Side-chain replacements in a minibinder against a VapC family toxin

The target is a VapC family ribonuclease toxin from a toxin-antitoxin system of Actinomycetes.

Target sequence: MRALLDVKVLLALLDRDHVDHERARAWITGQIERGWASCAITQNGVVRVISQPRYPSPISVAHAIDLLSRATHTRYHELWSCTV

Starting binder sequence: MTKEKFNKVYAIAKPEFDRLGISDEEAKAGIYQNYDDYSENGLSDEEFVEYDGKLEELQKKQANQ

Modelled complex:
């Protein structure tokens, strides 16, 4: 079954400096054949959070969008509709 | 967000979102939902429009894969 990721998990995957980065990466790698999903609200949330000045290792909005684009450009990712 | 600020941001956004094929309703919703967060991050109104538009465009590509 494909895993729908929330903001916290996606942050951990995109941010190499995240304390849980290696654990999140190991988890997704171990189940990658099931695939993963994200919704637009979660993607927007990740970009906003990782670029805030108070985020531990903040990056620019442009860089965050680029990381998100690369991560989602795979047959393993699907964009899902956000529920009402 | 004040009506005056909304009108200013919308005037910047309208031509760019029209070029990208973003509906008027989507554009207005994006401003109401996202502008204050990006403004707190130090983005100009023009940068907000560019990056919000890029996110919309990325998500349209994902939907078509």
């Amino acid at each position: 079954m494909r895993a729908l990721l929330d903001v916290k998990v996606l942050l951990a995957l995109l941010d190499r400096d995240h304390v849980d980065h290696e654990r999140a990466r190991a988890w997704i790698t171990g189940q990658i054949e099931r695939g993963w999903a994200s919704c637009a609200i979660t993607q927007n949330g990740v970009v906003r959070v990782i670029s805030q000045p108070r985020y531990p290792s903040p990056i620019s909005v442009a860089h965050a969008i680029d990381l998100l684009s690369r991560a989602t450009h795979t047959r393993y990712h699907e964009l899902w509709s956000c529920t009402v | 967000m004040t009506k005056e600020k909304f009108n200013k941001v919308y005037a910047i956004a309208k031509p760019e979102f029209d070029r990208l094929g973003i509906s008027d309703e989507e554009a207005k919703a994006g401003i109401y939902q996202n502008y204050d967060d990006y403004s707190e991050n130090g983005l100009s109104d023009e940068e907000f429009v560019e990056y919000d538009g890029k996110l919309e465009e990325l998500q349209k590509k994902q939907a078509n894969q």

All structures and outcomes described here come from computation, and none reflects a measured affinity.

The first design changes the binder's Gln59 to Val and Gln65 to Ser. Gln59, in helix 3, rests against the target's Ala40 and hydrogen-bonds to its Gln43 and Asn44, while the terminal Gln65 only grazes the target near Thr72. Predicted binding goes down, and the binder cannot be placed reliably. Valine has no hydrogen-bonding side chain, which may be the cause. The starting sequence remains the working design.

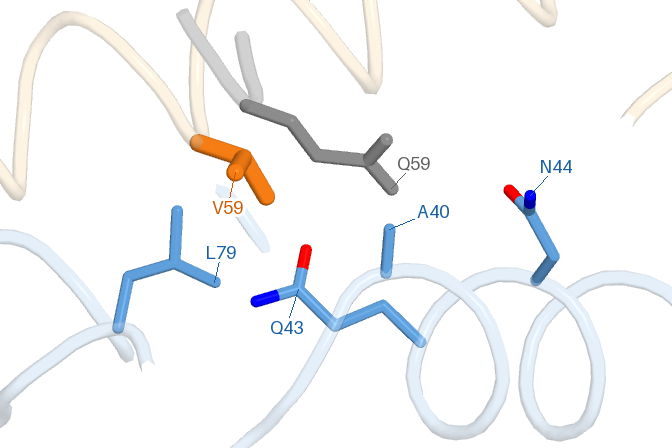
Gln59 to Val beside target Ala40, Gln43, Asn44 and Leu79, with the old side chain gray, the new one orange and target residues blue. Throughout, dashed lines are the polar contacts of just the one model drawn; the text goes by what most predictions agree on, which may be fewer bonds.

The second design changes Gly30 to Val, Tyr38 to Phe and Tyr51 to Leu. In helix 2, Gly30 makes no lasting contact and Tyr38 lies against the target's Arg48 and Val61; Tyr51, in helix 3, covers target Val61, Ala62 and Ile65. Affinity is estimated to be lower than that of the working design. No dependable complex emerges, so the three effects cannot be separated, and none of the replacements is kept.

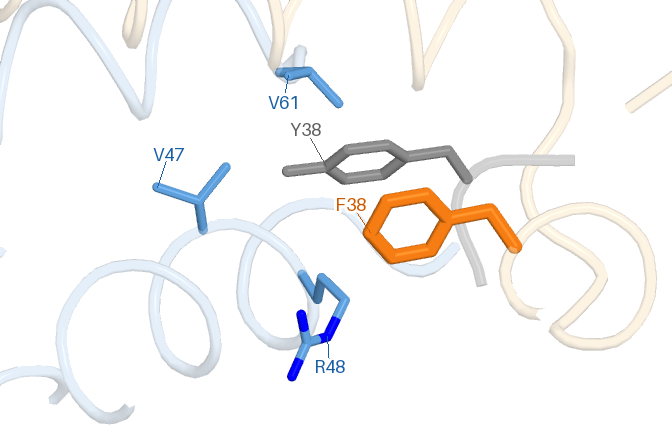
Tyr38 to Phe, laid onto the earlier pose, with target Val47, Arg48 and Val61.

Next come Tyr38 to Ile, Leu55 to Val and Gln62 to Ile. Tyr38 meets the target's Arg48 and Val61, and Leu55 its Val47 and Ile65. Gln62, late in helix 3, hydrogen-bonds to target Gln43 and Thr72 and touches Leu79. The modelled interaction is weakened, with the binder's position left uncertain, and the design is dropped. Three beta-branched residues may strain the helices, and isoleucine cannot supply the bonds of Gln62.

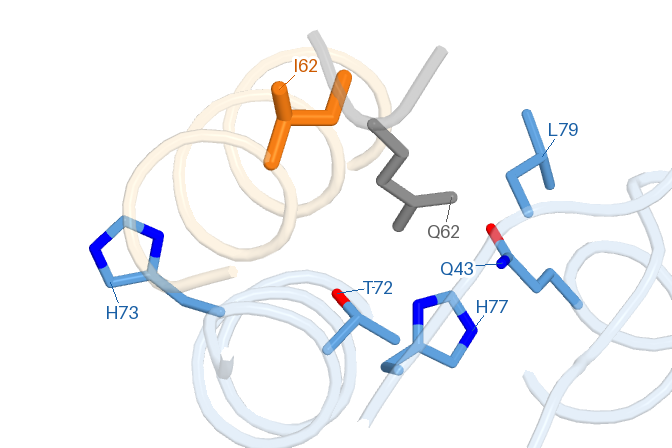
Gln62 to Ile, laid onto the earlier pose, with target Gln43, Thr72, His73, His77 and Leu79.

The fourth design combines Asn34 to Tyr, Gln62 to Val and Ala63 to Tyr. Asn34, in helix 2, hydrogen-bonds to the target's Arg48, Gln62 bonds to its Gln43 and Thr72, and Ala63 brushes its Leu79. The result is weaker predicted binding and no credible arrangement of the two chains. Replacing two small or flexible polar groups while adding bulk plausibly disrupts the fit, and the working design stands.

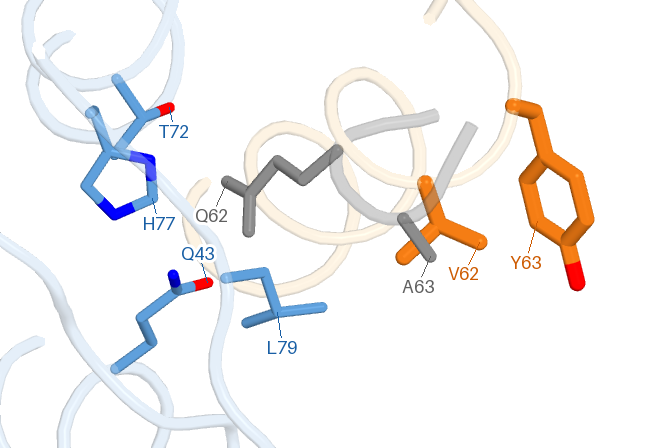
Gln62 to Val and Ala63 to Tyr, laid onto the earlier pose, with target Gln43, Thr72, His77 and Leu79.

The fifth design changes Leu58 to Ile and Gln59 to Asn. Leu58 sits against the target's helical Leu68 and Ser69, and Gln59 bridges its Gln43 and Asn44. When the pair is introduced, computed binding declines and the placement becomes unreliable, so neither is retained. Both replacements are conservative, which suggests that shape matters here: asparagine has less reach than glutamine, and isoleucine branches closer to the backbone than leucine.

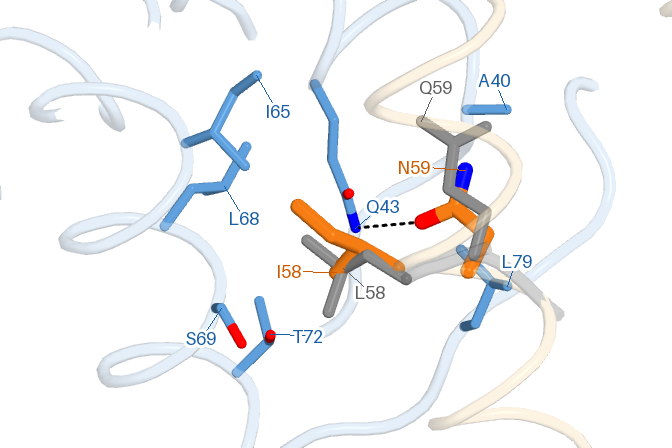
Gln59 to Asn and Leu58 to Ile, with target Ala40, Gln43, Ile65, Leu68, Ser69, Thr72 and Leu79.

The sixth design changes Glu40 to Asp and Leu55 to Glu. Glu40 has no persistent partner, whereas Leu55 lies on the target's Val47 and Ile65. Binding is predicted to go down, no trustworthy complex forms, and the design is set aside. A carboxylate facing this hydrophobic patch would be costly to strip of water, a likely though unproven cause.

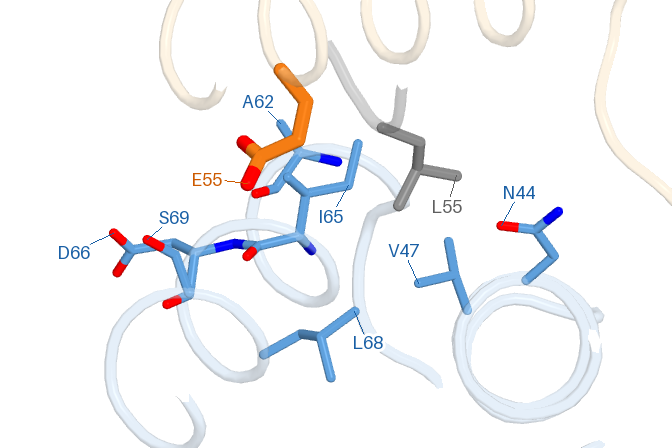
Leu55 to Glu, laid onto the earlier pose, with target Asn44, Val47, Ala62, Ile65, Asp66, Leu68 and Ser69.

The seventh design pairs Tyr38 to Phe with Tyr51 to Glu. Both tyrosines touch the target's Val61, the first also reaching its Arg48 and the second its Ala62 and Ile65. Estimated affinity is higher, and this becomes the working design. Phe38 keeps the old contacts and adds target Val47, perhaps because a ring without a hydroxyl suits that nonpolar surface. Glu51 stays against Val61 and Ala62 but leaves Ile65. Elsewhere, binder Gln33 gains a hydrogen bond to target Asn44 and binder Asn41 settles against target Ser51, while Gln62 loses some packing with target Thr72.

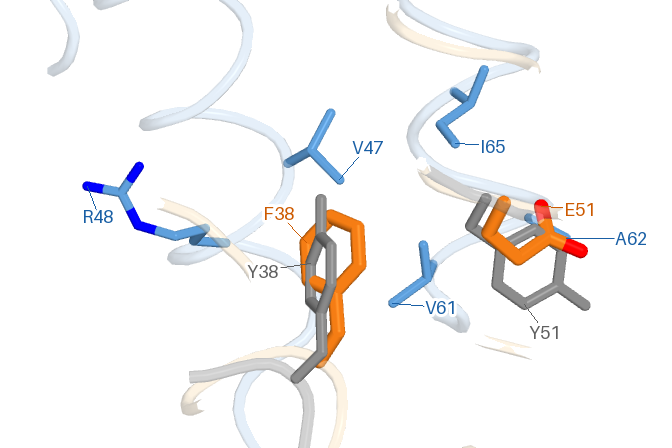
Tyr51 to Glu and Tyr38 to Phe, with target Val47, Arg48, Val61, Ala62 and Ile65.

The eighth design changes Thr2 to Ser, away from the interface, and returns Glu51 to Tyr, where the glutamate touches the target's Val61 and Ala62. The predicted interaction is weakened, and Glu51 stays in the working design. Tyrosine regains target Ile65 and Gln62 recovers its packing with target Thr72, but binder Gln33 and Leu55 lose their contacts with target Asn44. Provided the distant serine is neutral, glutamate contributes to the previous gain despite touching less of the target.

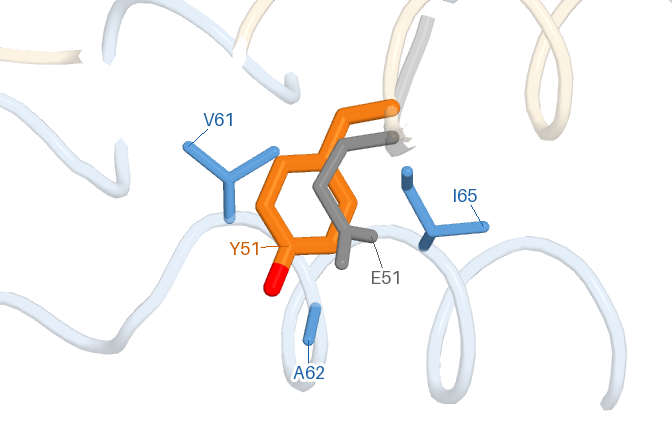
Glu51 to Tyr, with target Val61, Ala62 and Ile65.

The ninth design changes Asn7 to Asp in helix 1, and Asp52 to Gln and Lys61 to Arg in helix 3. None of these binder residues consistently touches the target. The trio produces much tighter predicted binding and is carried forward. The new side chains make no lasting contacts either, and Leu55 even draws away from target Asn44, Val47 and Ile65, so the contacts do not explain the gain. A steadier helix 3 is one possibility, since glutamine favors helices more than aspartate does.

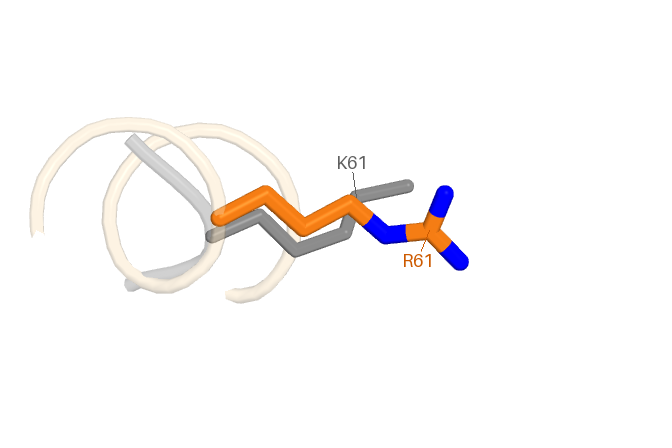
Lys61 to Arg, with no target residue near enough to be drawn.

The tenth design changes Gln59 to His and Gln62 to Asn. Both glutamines hydrogen-bond to the target's Gln43, with Gln59 also bonding to its Asn44 and Gln62 to its Thr72. With these replacements, modelled binding declines sharply, and the glutamines are retained. His59 keeps Ala40 and Gln43 but loses Asn44, while Asn62 preserves its bonds and adds target His77. Binder Leu55 regains target Ile65, and binder Gln65 bonds to the backbone of target Thr72. These additions apparently fail to compensate, and the missing bond to Asn44 is a plausible cause.

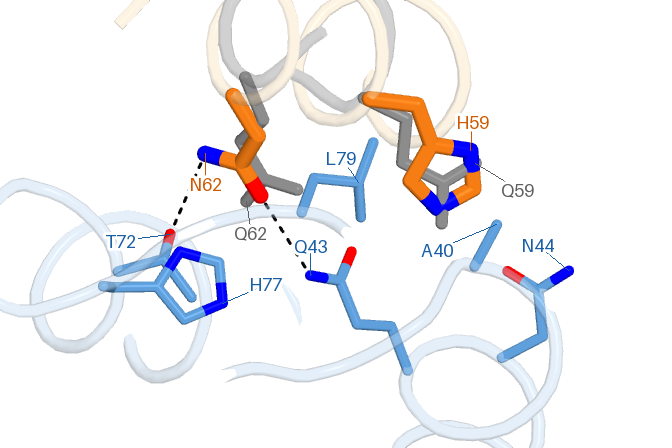
Gln62 to Asn and Gln59 to His, with target Ala40, Gln43, Asn44, Thr72, His77 and Leu79.

The eleventh design changes Glu40 to Met, Leu58 to Tyr and Ala63 to Pro. Glu40 and Ala63 only skim the target's Pro53 and Leu79, respectively, while Leu58 fits against its Leu68 and Ser69. Predicted binding goes down steeply, leaving no reliable placement, and the design is discarded. Tyrosine may be too large for the leucine's site, and proline may distort the end of helix 3.

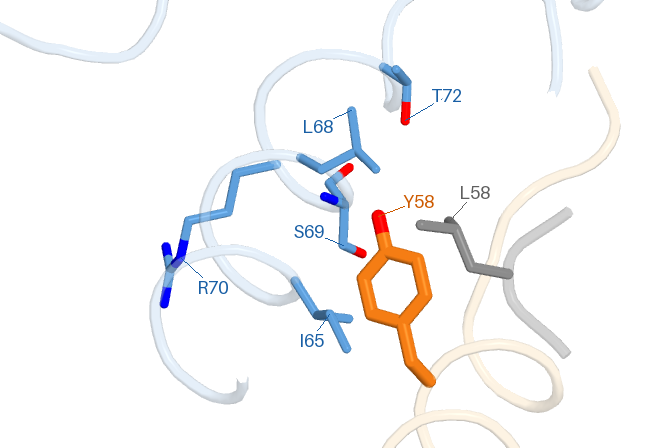
Leu58 to Tyr, laid onto the earlier pose, with target Ile65, Leu68, Ser69, Arg70 and Thr72.

The twelfth design changes Gln33, Glu51 and Ala63 each to Leu. Gln33 now has only slight contact with the target's Asn44 and Arg48, Glu51 rests on its Val61 and Ala62, and Ala63 grazes its Leu79. Affinity is estimated to be far lower than that of the working design, which is kept. The binding geometry is unresolved, but added hydrophobicity at these margins evidently brings no benefit in this combination.

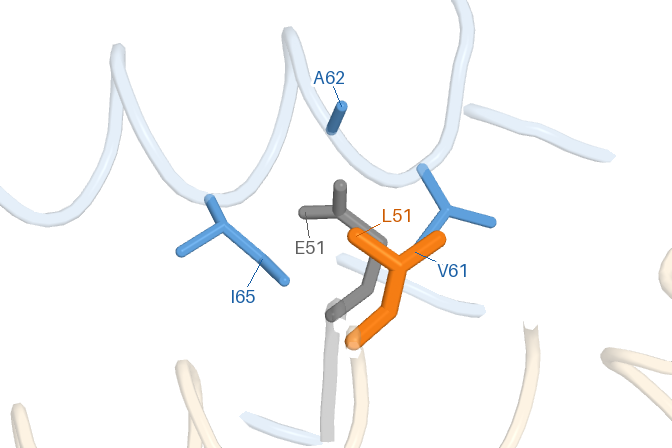
Glu51 to Leu, with target Val61, Ala62 and Ile65.

The thirteenth design changes Asp37 to Asn, Asn41 to Met and Glu51 to Ile. Asp37 forms a salt bridge with the target's Arg48. Asn41 hydrogen-bonds to that arginine's backbone and to target Ser51, and also touches target Gln52; Glu51 meets target Val61 and Ala62. The computed interaction is greatly weakened, without a dependable complex, and the design is rejected. Removing both the charge and the amide probably undoes the polar anchoring of helix 2.

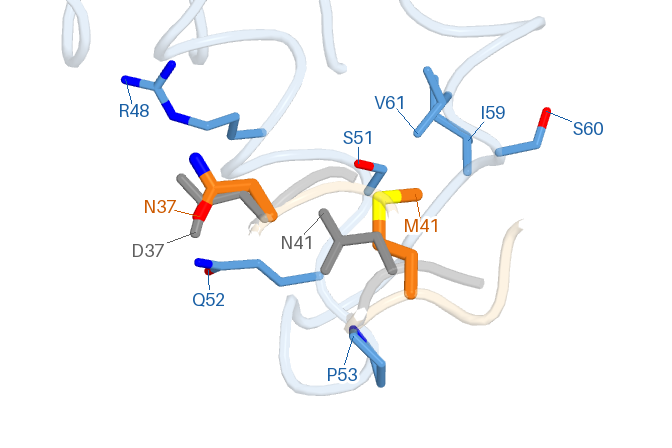
Asn41 to Met and Asp37 to Asn, laid onto the earlier pose, with target Arg48, Ser51, Gln52, Pro53 and Val61 among the residues drawn.

The fourteenth design changes Leu43 to Arg, Glu51 to Asn and Gln62 to Glu. The binder's loop residue Leu43 and its Glu51 both contact target Val61, Glu51 also meets target Ala62, and Gln62 bonds to target Gln43 and Thr72. These replacements give much weaker predicted binding and are not adopted. Arg43 scarcely reaches Val61, Asn51 loses Ala62, and binder Asn41 loses its hydrogen bonds to target Arg48 and Ser51. Glu62 keeps its bonds, so the trouble may lie around the loop, although burying a new charge could also contribute.

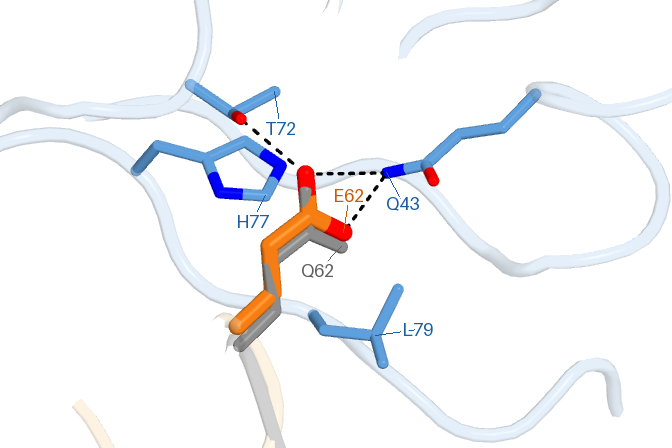
Gln62 to Glu, with target Gln43, Thr72, His77 and Leu79.

The fifteenth design changes Glu51 to Asp, Leu55 to Ile and Gln59 to Lys. Glu51 lies against the target's Val61 and Ala62, Leu55 lightly touches its Asn44, Ile65 and Leu68, and Gln59 bonds to its Gln43 and Asn44. When these are introduced, predicted binding declines markedly and the binder's position is uncertain, so the working design is unchanged. Lysine cannot both donate and accept hydrogen bonds as glutamine does, and aspartate and isoleucine may also weaken the helix.

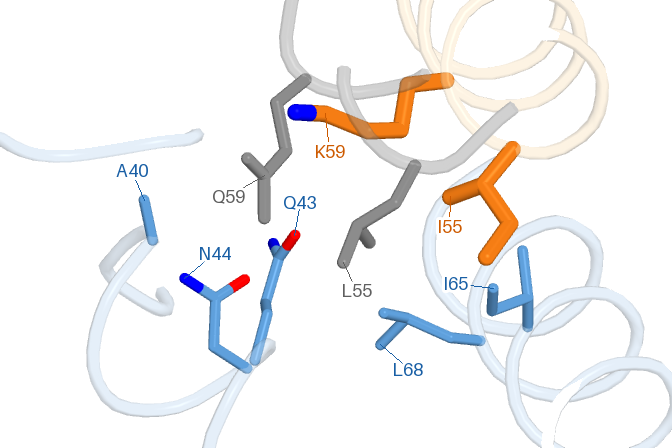
Gln59 to Lys and Leu55 to Ile, laid onto the earlier pose, with target Ala40, Gln43, Asn44, Ile65 and Leu68.

The sixteenth design changes Tyr32 to Glu in helix 2, and Glu50 to Lys and Glu56 to Gln in helix 3, all positions without sustained target contact. Predicted binding goes up, and all three are adopted. The new residues also stay clear of the target, and Glu51 loses target Val61, so the contacts offer no explanation. Reduced repulsion among the acidic residues of helix 3 may help.

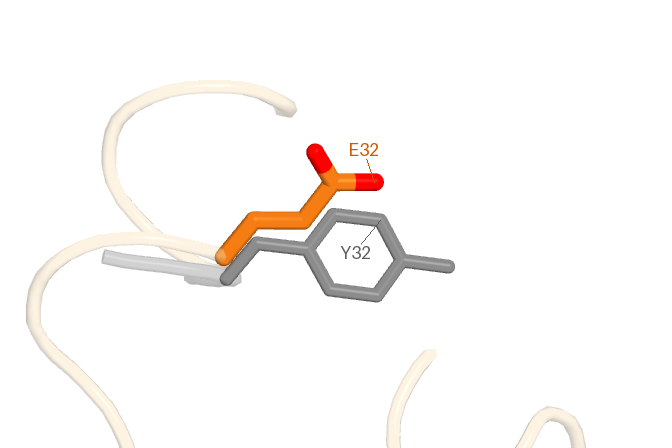
Tyr32 to Glu, with no target residue near enough to be drawn.

This design is the best overall, with a confidently modelled interface and far better predicted binding than the start. It carries Asp7, Glu32, Phe38, Lys50, Glu51, Gln52, Gln56 and Arg61.

Final binder sequence: MTKEKFDKVYAIAKPEFDRLGISDEEAKAGIEQNYDDFSENGLSDEEFVKEQGKLQELQKRQANQ

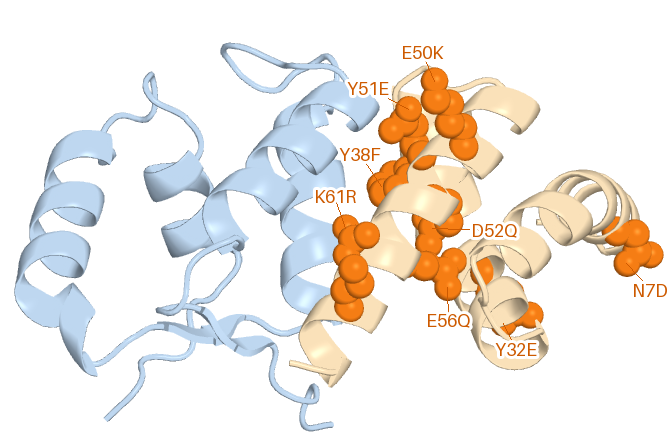
The whole final complex, with the target pale blue, the binder pale orange and side chains that differ from the start as orange spheres.

The predictions favor a binder that holds this target through two helices. Helix 2 offers an acidic Asp37 to the target's Arg48, a small amide at Asn41 for the Arg48 backbone and target Ser51, and a nonpolar ring at Phe38 for target Val47, Arg48 and Val61. Asn34 rests against target Asn44, and the loop's Leu43 adds hydrophobic cover on target Val61. Helix 3 offers Leu58 to target Leu68 and Ser69, and long, neutral amides at Gln59 and Gln62 to target Gln43, Asn44 and Thr72. At binder position 51, beside target Ala62, glutamate appears preferable to tyrosine.

The predictions disfavor designs that shorten the two glutamines or make them charged or nonpolar, that remove the polar groups at 37 and 41, or that put beta-branched, bulky, acidic or proline residues in place of Leu55, Leu58 or Ala63. Because replacements come in groups, these cautions apply to combinations more firmly than to single residues. Positions away from the target also deserve attention, since polar and charged replacements there improve predicted binding without adding contacts.